Scientist: The target is a PadR transcription regulator N-terminal domain-containing protein from Cytophagales, with this sequence: MVKEYLGELEELILLLIITLKDDAYGLSIRRSLKDQANRTMTIGSVHGTLNRLEKKGLAISHYSDATEVRGGRSKRIFAVTAIGKRALEKSRDIKVNLWKQIPELTIS

The starting nanobody, numbered sequentially along its chain, is: QVQLVESGGGLVQPGRSLRLSCAASGYTVSDYLMAWYRQAPGKQRELVASIYGNIPPKYADSVKGRFTISRDNGKNTVYLQMNSLKPEDTAVYYCNVIGTDYWGQGTQVTVSS

Predicted complex (target, then binder):
Amino acid sequence: MVKEYLGELEELILLLIITLKDDAYGLSIRRSLKDQANRTMTIGSVHGTLNRLEKKGLAISHYSDATEVRGGRSKRIFAVTAIGKRALEKSRDIKVNLWKQIPELTIS
Amino acid sequence: QVQLVESGGGLVQPGRSLRLSCAASGYTVSDYLMAWYRQAPGKQRELVASIYGNIPPKYADSVKGRFTISRDNGKNTVYLQMNSLKPEDTAVYYCNVIGTDYWGQGTQVTVSS
């Protein structure tokens, strides 16, 4: 089974999708990147990353139904796949192990 | 050990139907993004349909309205119902977990008079 490697921006966006639950779409993700990660990105760049994550199988999207949006207006809602969650856990575990080797980086 | 075994292919006339099956082991099909791909001679492998959780299935434009992906969690099996088959649907059909590089032998579908 091929292991996926996760870039920093990909990791942040996957985490934000999980935290946003049923409300993870381009604009909400862009807002959360700025508010929670101090990252400013264009909506086009956010969608570019989301499309790459979906092509890699780390995320998936669907359009919300009419009960969430009036008439023909719908949002493209994202969720993280089981493979995407595995990639996040692996990335976290690598970093946790490295931080354990650097006790000098303690915040007083 | 992961195994995906495709079956149900065959030779059929245009306009007829086939149902493909993908029996999985090592993966619980309801927990993963399951997909059908196809590859015609001389062409690149293309995504046909995918299914994940309670999200509505997705389809390639060329098969929308004709093909339906589904799964049976009790049998750990994914299906592709192919209606109104056309000669352009002739290909080897593969089942895959998107995000992995495992490809089985596939099942041949041939649509011809």

Colleague: All structures and outcomes here come from computational prediction, with no experimental confirmation.

Scientist: Would you rate I98K as positive, negative or null for affinity?

Colleague: Positive, most likely, so it enters the parent sequence. Ile98 in the binder's CDR3 rests against the target's loop residue Gly57, and lysine keeps that contact. A long, flexible, charged side chain may suit the spot better than a branched hydrocarbon, though the contacts don't show why.

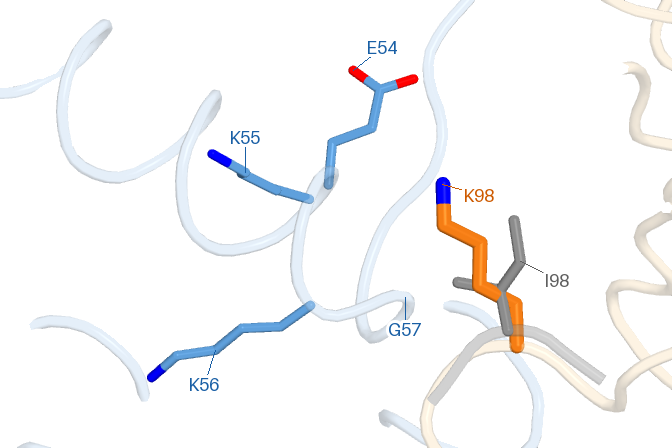
I98K beside target Glu54, Lys55, Lys56 and Gly57, with the old side chain gray, the new one orange and target residues blue. In every panel, a dashed line is a polar contact in that particular model; the description keeps to bonds found in a majority of the models.

Scientist: Does K98T+T100F favour binding or disfavour it?

Colleague: It strongly disfavours it in the prediction. In the parent, CDR3's Lys98 meets target Gly57 and Thr100 meets target Ile83. With one shortened and the other made aromatic, no reliable binding arrangement emerges, and either could be responsible.

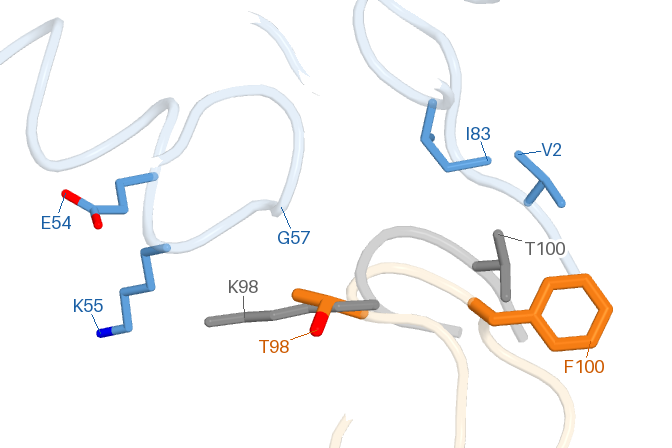
K98T+T100F overlaid on the parent's pose, near target Val2, Glu54, Lys55, Gly57 and Ile83.

Scientist: What does L33A do to affinity?

Colleague: It sharply reduces predicted affinity. Leu33 in CDR1 lies against the target's Ile60 and Thr81, and with alanine the model cannot place the binder confidently. A lone methyl group is probably too short to cover that surface.

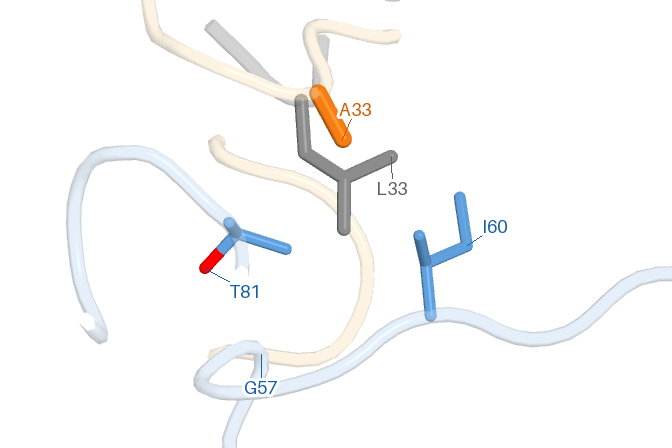
L33A with target Gly57, Ile60 and Thr81.

Scientist: Is L33F+T100P a stronger or weaker binder than the parent sequence?

Colleague: Much weaker, as modelled, with no dependable pose. Phenylalanine might crowd target Ile60 and Thr81 where leucine fits, or proline might distort CDR3 where Thr100 meets target Ile83. This design can't separate the two.

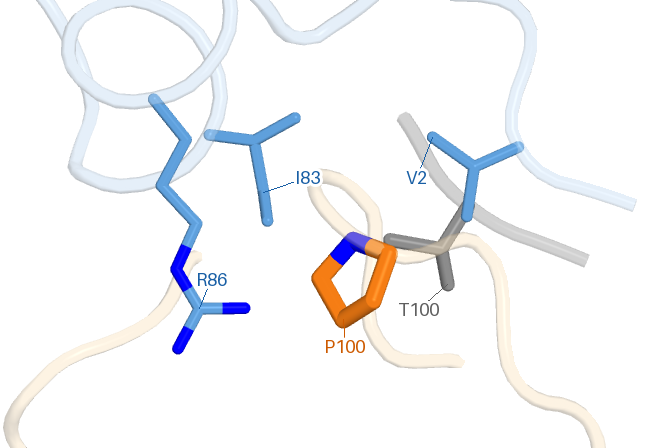
T100P overlaid on the parent's pose, near target Val2, Ile83 and Arg86.

Scientist: Gain, loss or no change from Y52F+I55L?

Colleague: A large predicted loss. Both positions are in CDR2. Tyr52 sits against target Ile60 and Thr81 and hydrogen-bonds to the backbone of Ala82, while Ile55 contacts target Ile60 and His62. The mutations look conservative, yet the docking becomes uncertain. Losing the tyrosine hydroxyl is a plausible cause, though leucine's different branching could also matter.

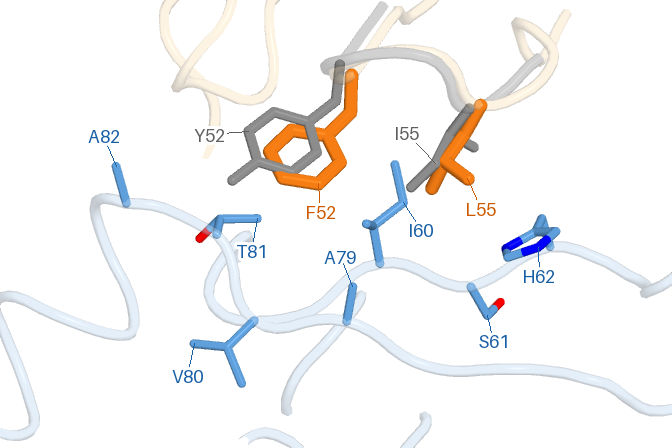
Y52F+I55L with target Ile60 to His62 and Ala79 to Ala82.

Scientist: How do you rate Y32W: positive, negative or null?

Colleague: Negative, most likely. In this parent, Tyr32 of CDR1 leans on the target's helical residues Ala82, Ile83 and Arg86, and hydrogen-bonds to Arg86. Tryptophan touches the same residues but drops the hydrogen bond, suggesting that a larger ring doesn't make up for it.

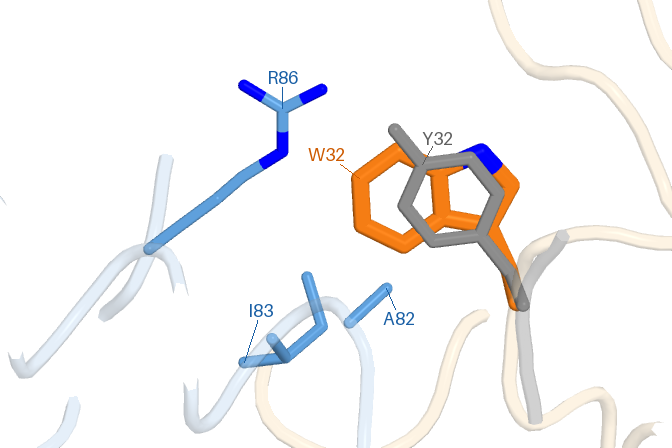
Y32W with target Ala82, Ile83 and Arg86.

Scientist: Is binding favoured or disfavoured by K58Q+G99Q?

Colleague: Heavily disfavoured in the model, which finds no convincing complex. Lys58 in CDR2 forms a salt bridge with target Glu54 and hydrogen-bonds to Ser61, including its backbone. Neutral glutamine cannot make that salt bridge. The other mutation adds bulk at CDR3's Gly99, which grazes target Val2, Lys56, Gly57 and Ile83, so crowding may contribute too.

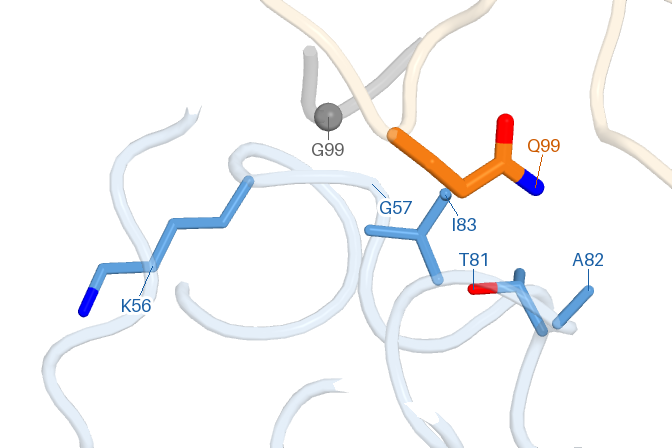
G99Q overlaid on the parent's pose, near target Lys56, Gly57, Thr81, Ala82 and Ile83.

Scientist: What happens to affinity with Y52R+I55W?

Colleague: It is predicted to fall steeply, and the binder's placement becomes unreliable. Arginine replaces the ring that covers target Ile60 and Thr81 and bonds to Ala82, while tryptophan adds considerable bulk beside target Ile60 and His62. Charge on a largely nonpolar patch could be costly, as could a poor fit.

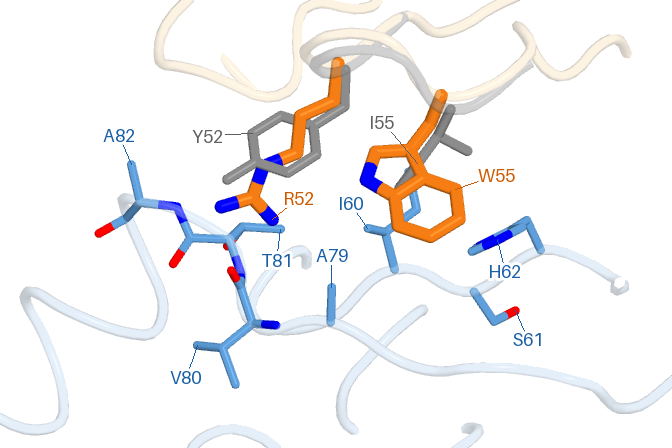
Y52R+I55W overlaid on the parent's pose, near target Ile60 to His62 and Ala79 to Ala82.

Scientist: Does K98V+G99I make a stronger or weaker binder?

Colleague: A far weaker one, by prediction, with no settled pose. Lys98 and Gly99 both lie by target Gly57. Consecutive beta-branched residues may restrict CDR3's backbone, besides removing lysine's reach and filling the space glycine leaves.

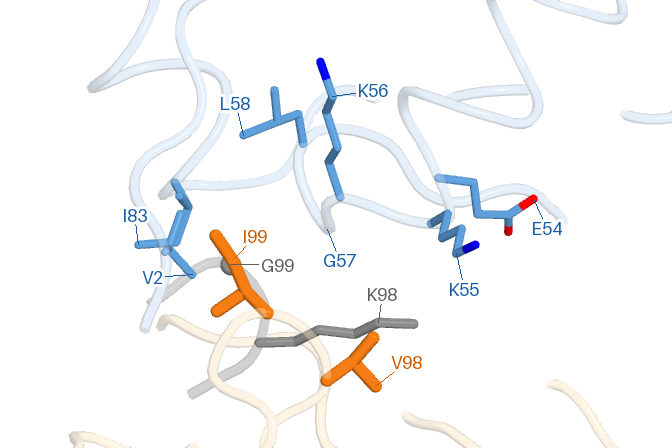
K98V+G99I with target Val2, Glu54 to Leu58, and Ile83.

Scientist: Is L33Q+Y102R a gain, a loss or no change?

Colleague: A predicted gain, and both mutations join the parent sequence. Gln33 only brushes target Gly57, Ile60 and Thr81, whereas leucine sat firmly against the latter two. Position 102 in CDR3 has no consistent target contact as either tyrosine or arginine. The contacts don't explain the gain or assign the credit, but position 33 evidently can accept a polar side chain of roughly leucine's size.

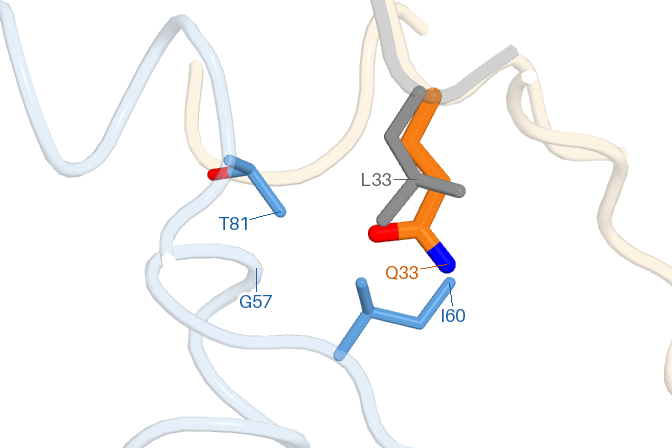
L33Q with target Gly57, Ile60 and Thr81.

Scientist: Positive, negative or null for I55T+K98Q?

Colleague: Strongly negative, most likely, as the model no longer docks the binder with confidence. Threonine offers less nonpolar surface to target Ile60 and His62, and glutamine removes the charge beside target Gly57. Either change could account for it.

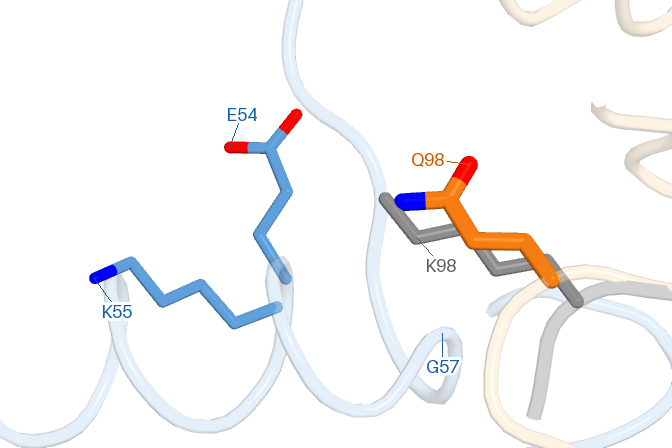
K98Q overlaid on the parent's pose, near target Glu54, Lys55 and Gly57.

Scientist: Does Y52N favour or disfavour binding?

Colleague: It greatly disfavours predicted binding, leaving no trustworthy pose. Here the Tyr52 mutation stands alone. Asparagine can hydrogen-bond, but it is probably too short to reach the backbone of target Ala82 while covering Ile60 and Thr81 as the ring does.

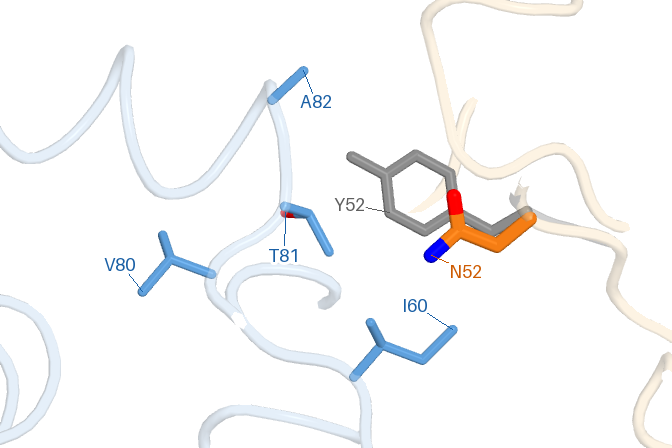
Y52N overlaid on the parent's pose, near target Ile60, Val80, Thr81 and Ala82.

Scientist: How does Y27F+I55Y affect affinity?

Colleague: It raises predicted affinity, and the pair is carried into the parent sequence. Tyr27 in CDR1 just skims target Arg86, and Phe27 has no lasting contact. Tyr55 keeps isoleucine's partners, target Ile60 and His62. Its flat ring may cover that strand better, although neither mutation is tested alone.

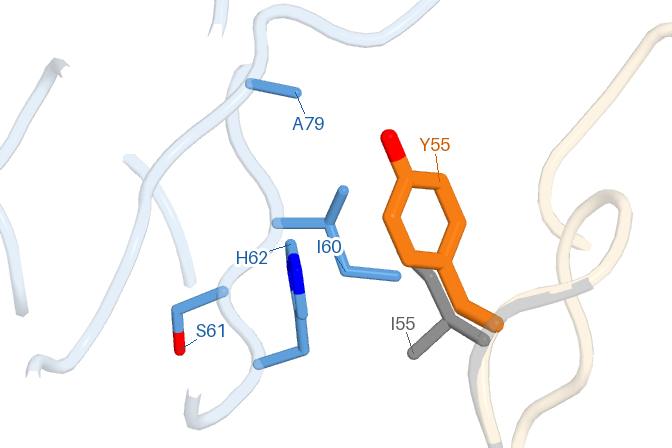
I55Y with target Ile60, Ser61, His62 and Ala79.

Scientist: Stronger or weaker than the parent with D31Q+G99R?

Colleague: Far weaker in the prediction, with no credible docking. Asp31 in CDR1 only lightly meets target Ala82. Gly99 lies close to target Met1, Val2, Lys3, Lys56, Gly57 and Ile83, so arginine would bring bulk and positive charge near lysines. That seems the likelier problem, but losing aspartate's charge may also count.

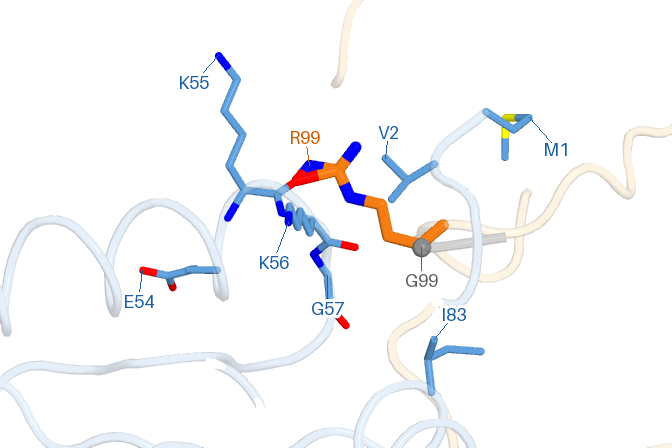
G99R with target Met1, Val2, Glu54 to Gly57, and Ile83.

Scientist: Gain, loss or no change from K98V alone?

Colleague: A predicted loss. The binder still docks, but lysine's close contact with target Gly57 gives way to glancing contacts with Gly57 and Ile83. Lysine also beats isoleucine here, which suggests a preference for its length or charge over a branched nonpolar group.

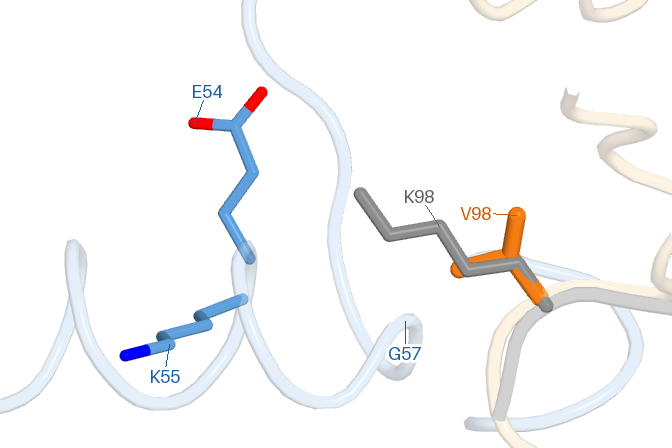
K98V with target Glu54, Lys55 and Gly57.

Scientist: How would you rate Y32F+Y52L for affinity?

Colleague: Very negative, most likely. Phe32 keeps tyrosine's contacts with target Ala82 and Ile83 and adds Arg86. Leu52 retains target Ile60 but loses Thr81 and the hydrogen bond to Ala82's backbone. The lost contacts point to position 52, in line with Y52N, without clearing Y32F.

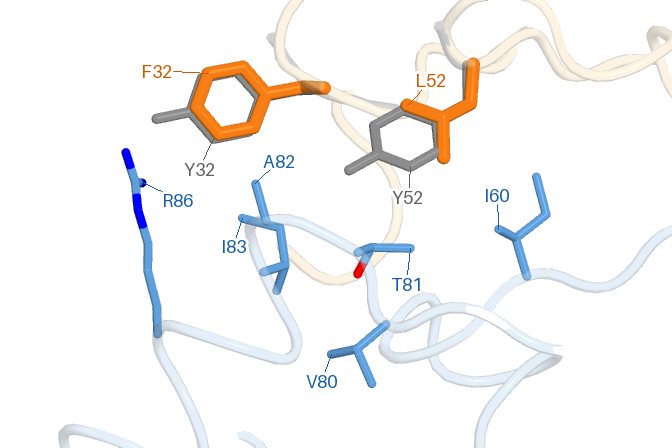
Y32F+Y52L with target Ile60, Val80 to Ile83, and Arg86.

Scientist: Does T100Q+R102Y favour binding or work against it?

Colleague: It works strongly against it in the model. Gln100 still meets target Ile83, and the restored Tyr102 grazes target Met1, just as Arg102 does in this parent. With the same partners throughout, the contacts leave the drop unexplained. It would fit a benefit from Arg102, but could equally reflect a need for compact Thr100.

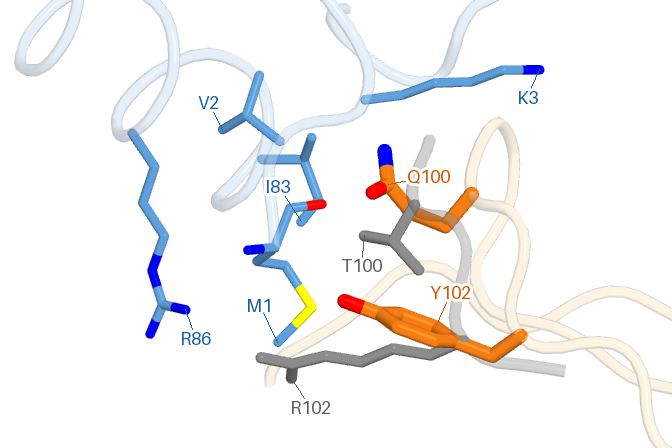
T100Q+R102Y with target Met1, Val2, Lys3, Ile83 and Arg86.

Scientist: What does Y32F+D101N do to affinity?

Colleague: It lowers predicted affinity greatly, and the pose becomes doubtful. Tyr32 loses its hydroxyl beside target Ala82 and Ile83. Asp101 in CDR3, which lightly touches target Met1 and Lys3, loses its negative charge. A weakened attraction to Lys3 is possible, but the two effects aren't separated.

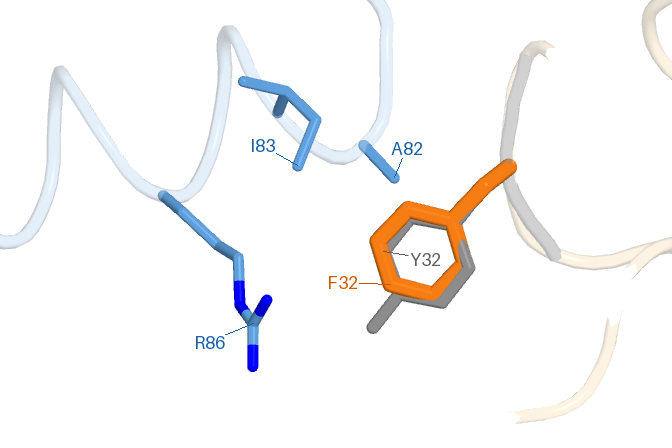
Y32F overlaid on the parent's pose, near target Ala82, Ile83 and Arg86.

Scientist: Is Y32V+Y55V a stronger or weaker binder than the parent sequence?

Colleague: Much weaker, as computed, with no well-defined complex. Small valines replace the rings lying against target Ala82 and Ile83 on one side and Ile60 and His62 on the other, probably leaving both patches poorly covered.

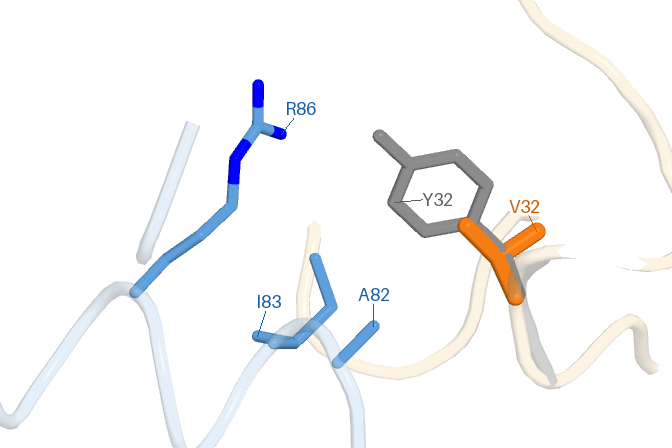
Y32V overlaid on the parent's pose, near target Ala82, Ile83 and Arg86.

Scientist: Which design is best overall?

Colleague: The one carrying Y27F+L33Q+I55Y+I98K+Y102R. It is predicted to bind far better than the starting nanobody, though confidence in its interface is only moderate. Its sequence is: QVQLVESGGGLVQPGRSLRLSCAASGFTVSDYQMAWYRQAPGKQRELVASIYGNYPPKYADSVKGRFTISRDNGKNTVYLQMNSLKPEDTAVYYCNVKGTDRWGQGTQVTVSS

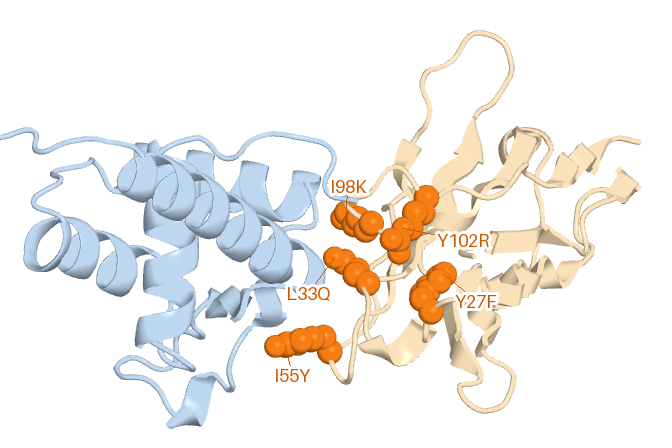
The whole final complex, with the target pale blue, the binder pale orange and the side chains that differ from the start as orange spheres.

Scientist: What does this target want from a binder?

Colleague: The predictions favour tyrosines over its largely nonpolar patches. The binder's Tyr52 covers target Ile60 and Thr81 and hydrogen-bonds to Ala82's backbone, Tyr32 lies on Ala82 and Ile83, and Tyr55 lies on Ile60 and His62, a place isoleucine can also fill. They also favour binder Lys58 pairing with target Glu54 and Ser61, long Lys98 against Gly57, and compact Thr100 against Ile83. Position 33 appears to suit a medium-sized side chain, which can be polar.

The clearest things to avoid in the binder, from single mutations, are alanine at 33, asparagine at 52, tryptophan at 32 and valine at 98. The predictions also argue against enlarging Gly99, replacing Thr100 or neutralising Lys58 or Asp101, though that evidence comes only from paired mutations.